# Nanobody mutations against a high-potential iron-sulfur protein

A loop lysine, met by both CDR1 and CDR3 of the starting nanobody, stands out in this site on the high-potential iron-sulfur protein from Pseudomonadota. All structures and binding outcomes here are computed, with no affinity measurement behind them.

Target sequence: MKPSRRIWLKNVAAGLAAAPWLARSAFAQAKASKEAMKYQDQPKDGQRCDTCTQFDPGAKPGAQGTCKVVDGPISPSGWCIAYVKKS

Starting nanobody, the initial running best: QVQLVESGGGLVQAGGSLRLSCTASGRTSSIDIYAWFRQAPGKEREFLATVSVSSGSAYYMDSVKGRFTISRDKGKNTVYLQMDSLKPEDTAVYYCTAIEDDDDPPAYWGQGTQVTVSS

Predicted starting complex, target first:
């Protein structure tokens, strides 16, 4: 069996792959390392993760949560360079 | 102590491109990362992108990913921001920053360079 000539049908799909950046942005972006984003477990100048739009809290108050930007467990009292104050 | 000077700002039409530069001087051997921020009138300062001095690895916020490219020249102590497909909402003062490889280090900031994108 030779499935090789079904290729002409996929020419329509090839046009959709013209922007590889768009294809990757359709899914969750890979997170940065703590080192890359200068993450620290203490606040910086009154900024802290639990007041940041990027922070997703843990199950209990004060528990470690996650961040949309930085990989790994995140202290609610921490900070990184991507800090964005909640409005 | 580290001093940072931005350059390359100016007026550009929408859809155009601009390249910003930022040169560090002083005690530059301890710099771990460079980053770019911007601040539009009446808005909070916005983090855009960061690059590792040692590896050249970069991270981009979604607002600029695919349009902006951060890079550095380690030998010249310089960070760049290539800005493509510029939009009027990219109008802001652009700041470079440097952060040392230390525990809870201070960030160093430039004075900023104005970018204005007209339609």
């Amino acid at each position: 069996m030779k499935p090789s000539r079904r290729i002409w049908l996929k020419n329509v799909a090839a046009g959709l792959a013209a922007a590889p950046w768009l294809a990757r942005s359709a899914f969750a972006q890979a997170k940065a390392s703590k080192e890359a984003m200068k993450y620290q477990d203490q606040p910086k100048d009154g900024q802290r993760c639990d007041t940041c739009t990027q922070f997703d809290p843990g199950a209990k108050p004060g528990a470690q949560g996650t961040c949309k930007v930085v990989d790994g467990p995140i202290s609610p009292s921490g900070w990184c360079i991507a800090y964005v104050k909640k409005s | 102590q580290v001093q940072l000077v931005e350059s390359g700002g100016g007026l550009v039409q929408a859809g155009g491109s601009l390249r910003l530069s930022c040169t560090a001087s002083g005690r530059t051997s301890s710099i771990d990362i460079y980053a770019w921020f911007r601040q539009a009138p009446g808005k909070e300062r916005e983090f855009l992108a960061t690059v590792s001095v040692s590896s050249g690895s970069a991270y981009y916020m979604d607002s600029v990913k695919g349009r902006f490219t951060i890079s550095r020249d380690k030998g010249k102590n310089t960070v760049y921001l290539q800005m493509d497909s510029l939009k009027p909402e990219d109008t802001a003062v652009y700041y470079c920053t440097a952060i040392e490889d230390d525990d809870d280090p201070p960030a160093y900031w430039g004075q900023g360079t104005q970018v204005t994108v007209s339609s």

Numbering is sequential along each chain rather than by an antibody scheme, and all mutations are in the binder. At the start, binder D32 forms a salt bridge with that lysine, target K38. Binder F37, F47 and I99 rest on target I81, and binder D104 pairs with target K44.

## Design 1: I99->V and D104->Y

Together, the CDR3 mutations I99->V and D104->Y underperform the starting nanobody in silico. V99 keeps the isoleucine's packing on target K38 and I81. Y104 lies against target Q42, giving up the aspartate's hydrogen bond to target Q40 and salt bridge with K44. That polar loss is a plausible cause, though the pair leaves it unproven. Neither mutation is kept.

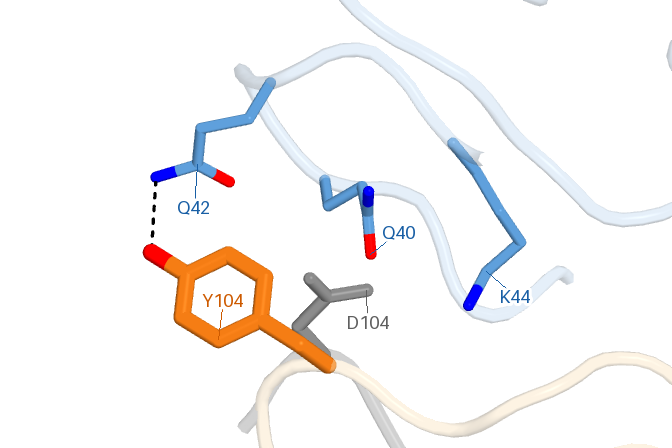
D104->Y near target Q40, Q42 and K44, with the old side chain gray, the new one orange and target residues blue. These views use one predicted model apiece and draw its polar contacts as dashes; only those that persist from model to model count as bonds in the text.

## Design 2: A58->T

A58->T in CDR2 leaves predicted binding about the same. Neither residue makes lasting contact with the target, so the added hydroxyl has no evident partner there. A58 stays.

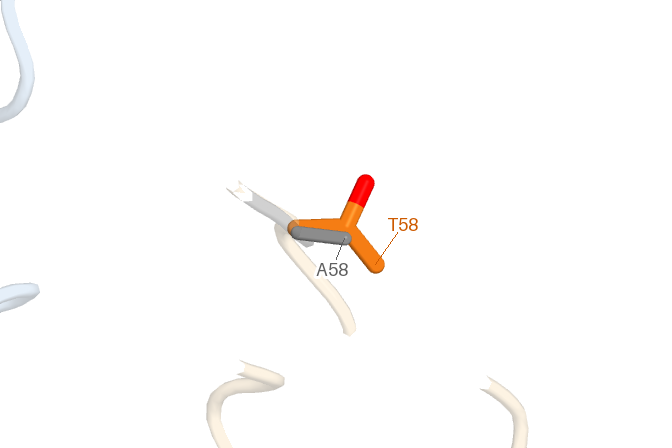
A58->T, with no target residue near enough to draw.

## Design 3: D104->Y

On its own, D104->Y is predicted to impair binding. The tyrosine packs on target Q40 and Q42 and hydrogen-bonds to Q42, but the Q40 hydrogen bond and K44 salt bridge disappear. A small, charged side chain appears to suit this polar loop better than a neutral ring. The starting nanobody remains the running best.

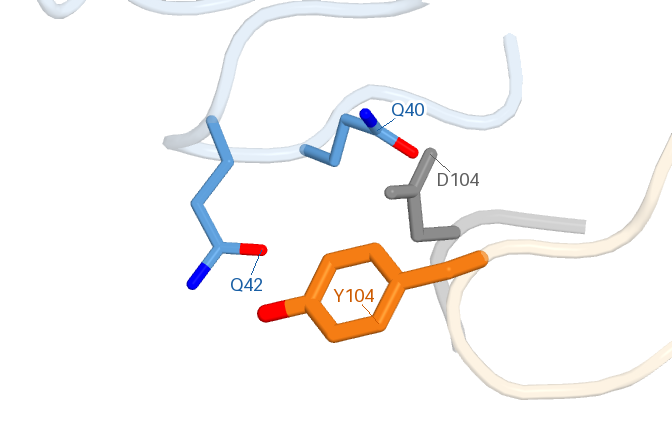
D104->Y beside target Q40 and Q42, with the old binder laid onto the new pose.

## Design 4: I31->L and S52->R

With I31->L in CDR1 and S52->R in CDR2, the nanobody is predicted to bind more tightly. Position 31 stays clear of the target. The long R52 side chain hydrogen-bonds to the backbone of target E35, in a helix the serine does not reach. Binder F37 shifts from target I81 to A82 and V84, while binder A35 settles on I81. The arginine is the likelier contributor, but neither mutation is tested alone. Both enter the running best.

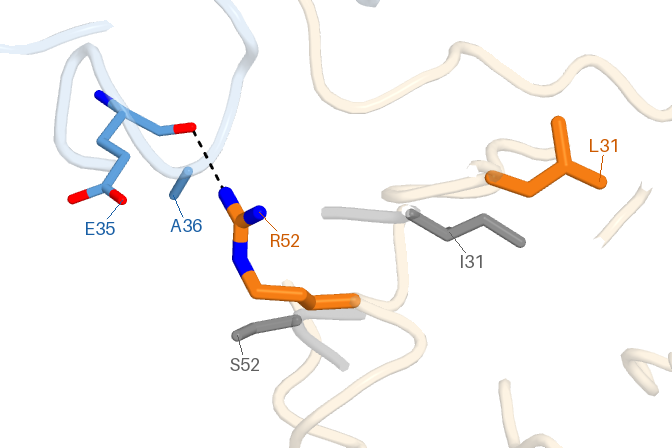
S52->R and I31->L, shown with target E35 and A36.

## Design 5: Y59->V and D104->N

The combination of Y59->V in CDR2 and D104->N is predicted to bind more weakly than the running best. Y59 hydrogen-bonds to target Q29 and packs on A32 and V69, whereas the shorter valine touches target A32 and M37. N104 hydrogen-bonds to target K44 but lacks the aspartate's salt bridge and its hydrogen bond to target Q40. Either change could be responsible, and both are dropped.

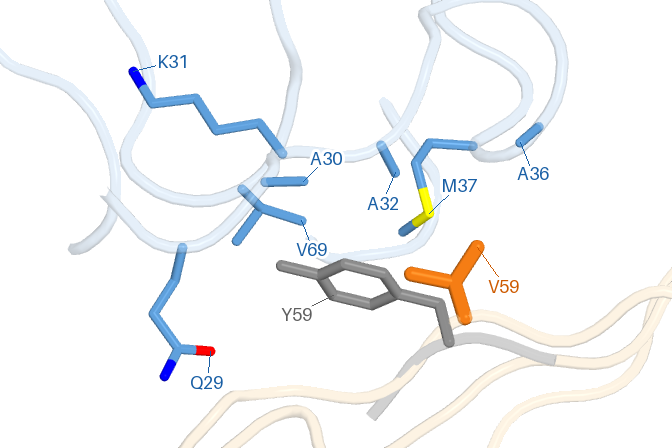
Y59->V among target Q29, A30, K31, A32, A36, M37 and V69.

## Design 6: D32->Q

D32->Q in CDR1 makes little difference in silico. The salt bridge with target K38 gives way to a glancing contact. Meanwhile, the backbone of binder D102 hydrogen-bonds to that lysine and binder P105 packs against it, which may compensate. The running best keeps D32.

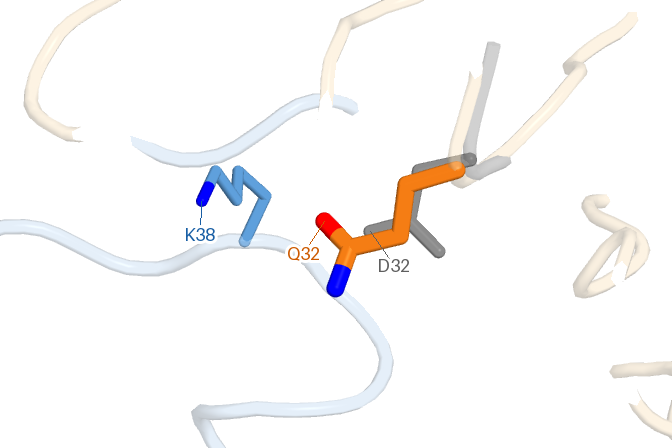
D32->Q next to target K38.

## Design 7: A35->I

A35->I in CDR1 underperforms the running best in silico. Both side chains touch target I81, but with isoleucine, binder T97 leaves I81, binder I99 leaves target W79, and binder D32 loses its salt bridge. The branched side chain probably crowds a spot where a methyl group suffices. Alanine is retained.

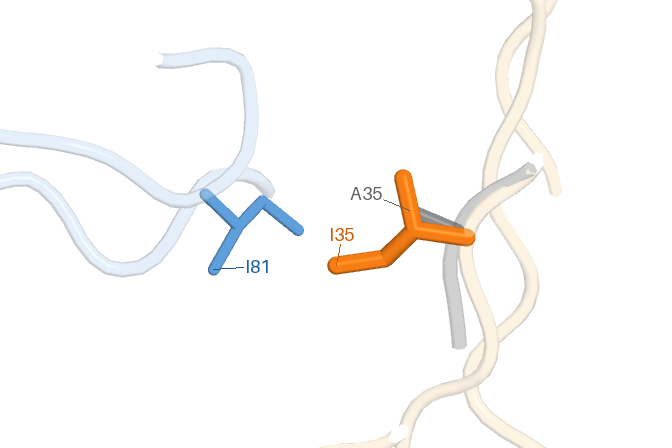
A35->I against target I81.

## Design 8: E100->D

Predicted binding holds steady with E100->D in CDR3. Either acid only grazes target K38, so shortening the side chain changes little at the interface. The mutation is not adopted.

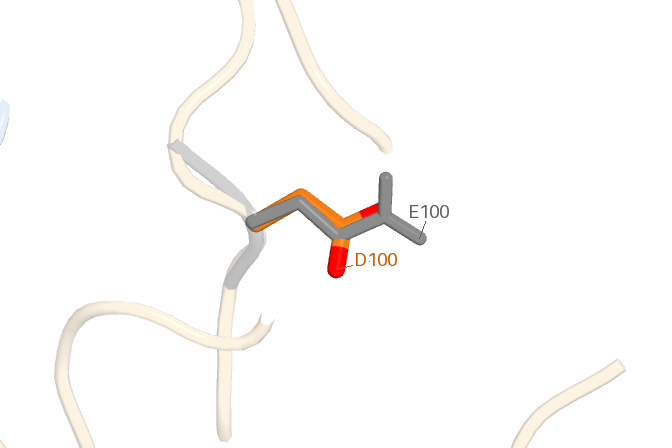
E100->D, with no target residue within drawing range.

## Design 9: D102->R

D102->R in CDR3 is predicted to improve binding. Like the aspartate, the arginine hardly meets target K38. The new packing lies elsewhere, with binder Y59 on target A30 and binder M61 on target Q29. The contacts do not explain how the charge reversal helps. R102 joins the running best.

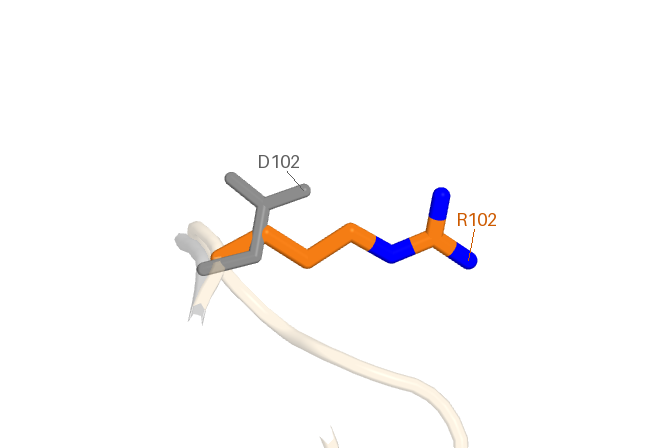
D102->R, with no target residue close enough to show.

## Design 10: A107->Q

A107->Q in CDR3 outperforms the running best in silico. Alanine has no stable target contact, while glutamine extends to target W79. The broad tryptophan ring offers a surface even to a polar side chain, and this added packing probably accounts for the gain. Q107 is carried forward.

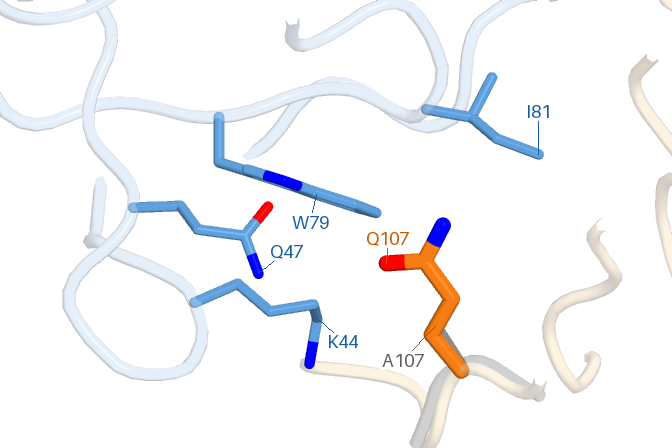
A107->Q with target K44, Q47, W79 and I81.

## Design 11: I99->E and D104->Y

Pairing I99->E with D104->Y is predicted to impair binding severely. I99 packs on target K38, W79 and I81, but glutamate keeps only W79. Y104 again trades the salt bridge with target K44 for contact with Q42. Binder D32 and D101 also lose their salt bridges with target K38. The drop exceeds that of D104->Y alone in an earlier background, suggesting that a charge fits poorly beside target I81. The running best is unchanged.

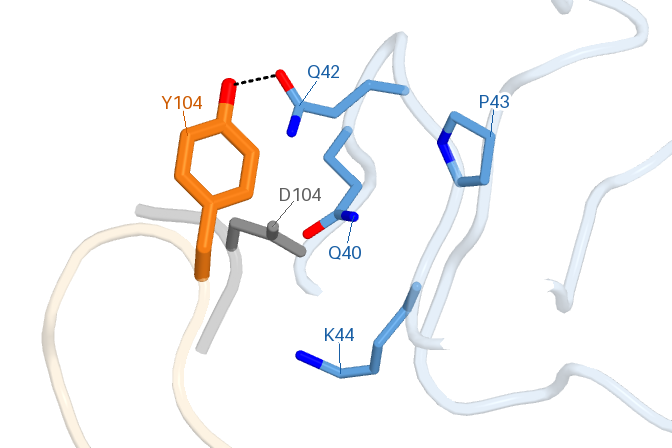
D104->Y alongside target Q40, Q42, P43 and K44.

## Design 12: Y59->V

With Y59->V alone, the nanobody is predicted to bind more weakly. The tyrosine spans target K31, A32 and V69, while valine covers only A32 and M37. The salt bridges of binder D101 and D104 vanish too. The ring's reach seems to help seat the binder, and Y59 stays.

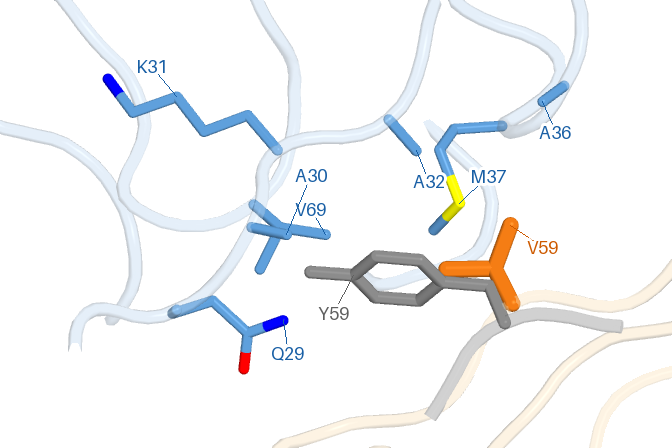
Y59->V surrounded by target Q29, A30, K31, A32, A36, M37 and V69.

## Design 13: Q107->G

Q107->G underperforms the running best in silico. Glycine has no side chain to lay on target W79, and that contact is lost. This agrees with the alanine comparison and supports the value of reaching the tryptophan. Q107 is retained.

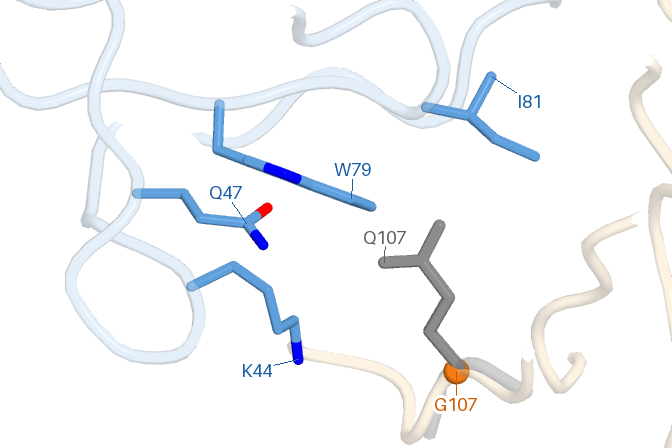
Q107->G near target K44, Q47, W79 and I81.

## Design 14: D101->G and P105->R

The CDR3 pair D101->G and P105->R performs on a par with the running best in silico. At 101, a backbone hydrogen bond to target K38 replaces the salt bridge. R105 loses the proline's packing on target K38 and K44 but keeps the backbone hydrogen bond to K44. Binder D104 loses its salt bridge, while binder D103 gains hydrogen bonds to target Q42 and K44, perhaps balancing the losses. Neither mutation is taken up.

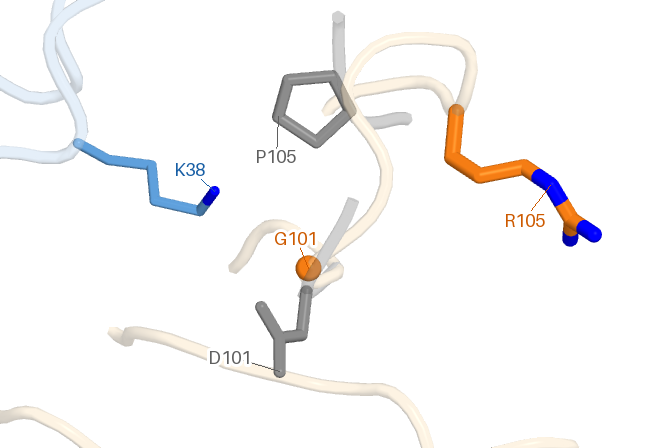
P105->R and D101->G with target K38, the old binder laid onto the new pose.

## Design 15: P105->N

P105->N has no clear effect on predicted binding. Asparagine preserves the packing on target K38 and the backbone hydrogen bond to K44, though not the packing on K44. Binder D104 loses its salt bridge and its hydrogen bond to target Q40, so these alone may not explain the earlier preference for aspartate. P105 stays.

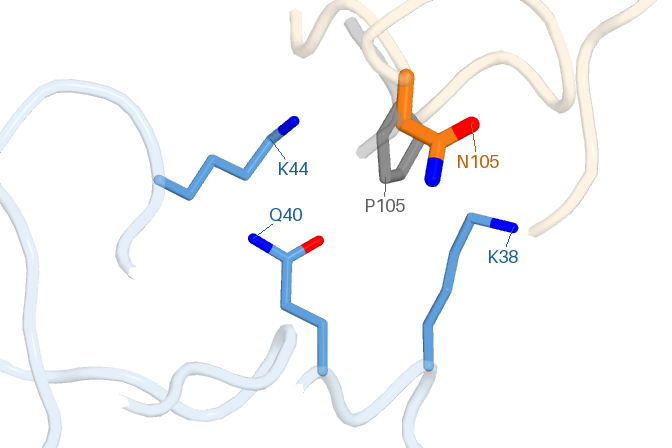
P105->N beside target K38, Q40 and K44.

## Design 16: P105->V

With P105->V, predicted binding is roughly unchanged. The proline's packing on target K38 and K44 goes, and binder A35 and I99 leave target I81, although I99 now touches K44. The backbone hydrogen bond to target K44 persists, as in every variant at 105, which may explain this position's tolerance. The running best keeps proline.

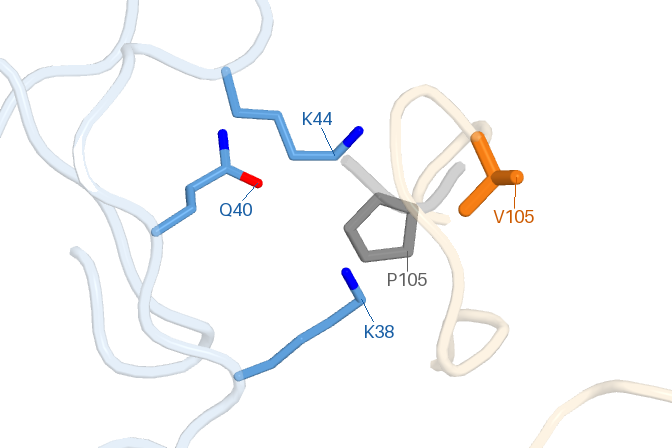
P105->V near target K38, Q40 and K44.

## The resulting nanobody

The best design overall is design 10, carrying I31->L, S52->R, D102->R and A107->Q. It outperforms the starting nanobody in silico by a wide margin, and its interface is modelled with confidence.

Final sequence: QVQLVESGGGLVQAGGSLRLSCTASGRTSSLDIYAWFRQAPGKEREFLATVRVSSGSAYYMDSVKGRFTISRDKGKNTVYLQMDSLKPEDTAVYYCTAIEDRDDPPQYWGQGTQVTVSS

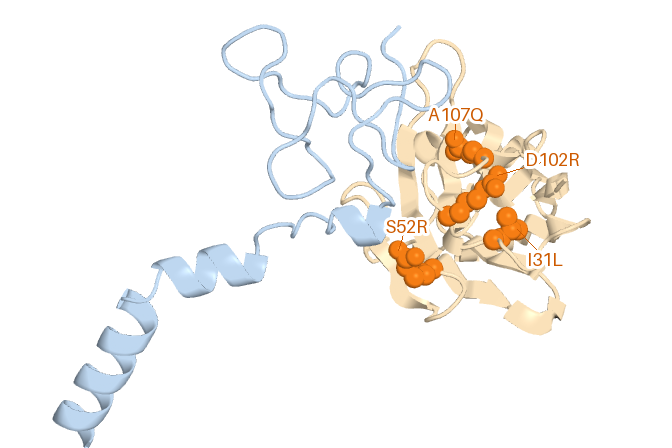
The final complex, with the target pale blue, the binder pale orange and side chains that differ from the start as orange spheres.

## What this target wants from a binder

The predictions favor close packing around target W79 and I81. That means a small alanine at binder position 35, probably a hydrophobic residue at 99, and a side chain at 107 long enough to reach the tryptophan, as glutamine is. Binder Y59 supplies a broad ring across target K31, A32 and V69. Framework residues F37 and F47 cover target M37, A82 and V84 between them, though neither is varied here.

Among polar residues, the predictions favor aspartate at binder position 104, facing target Q40 and K44. Binder R52, reaching the backbone of target E35, is favored in combination with L31, and binder R102 is favored for unclear reasons. Target K38 accepts changing partners, and binder positions 32, 58, 100, 101 and 105 tolerate the mutations tried.

The changes predicted to be worth avoiding are isoleucine at binder position 35, valine at 59, tyrosine at 104, a side chain too short to reach the target at 107, and probably a negative charge at 99.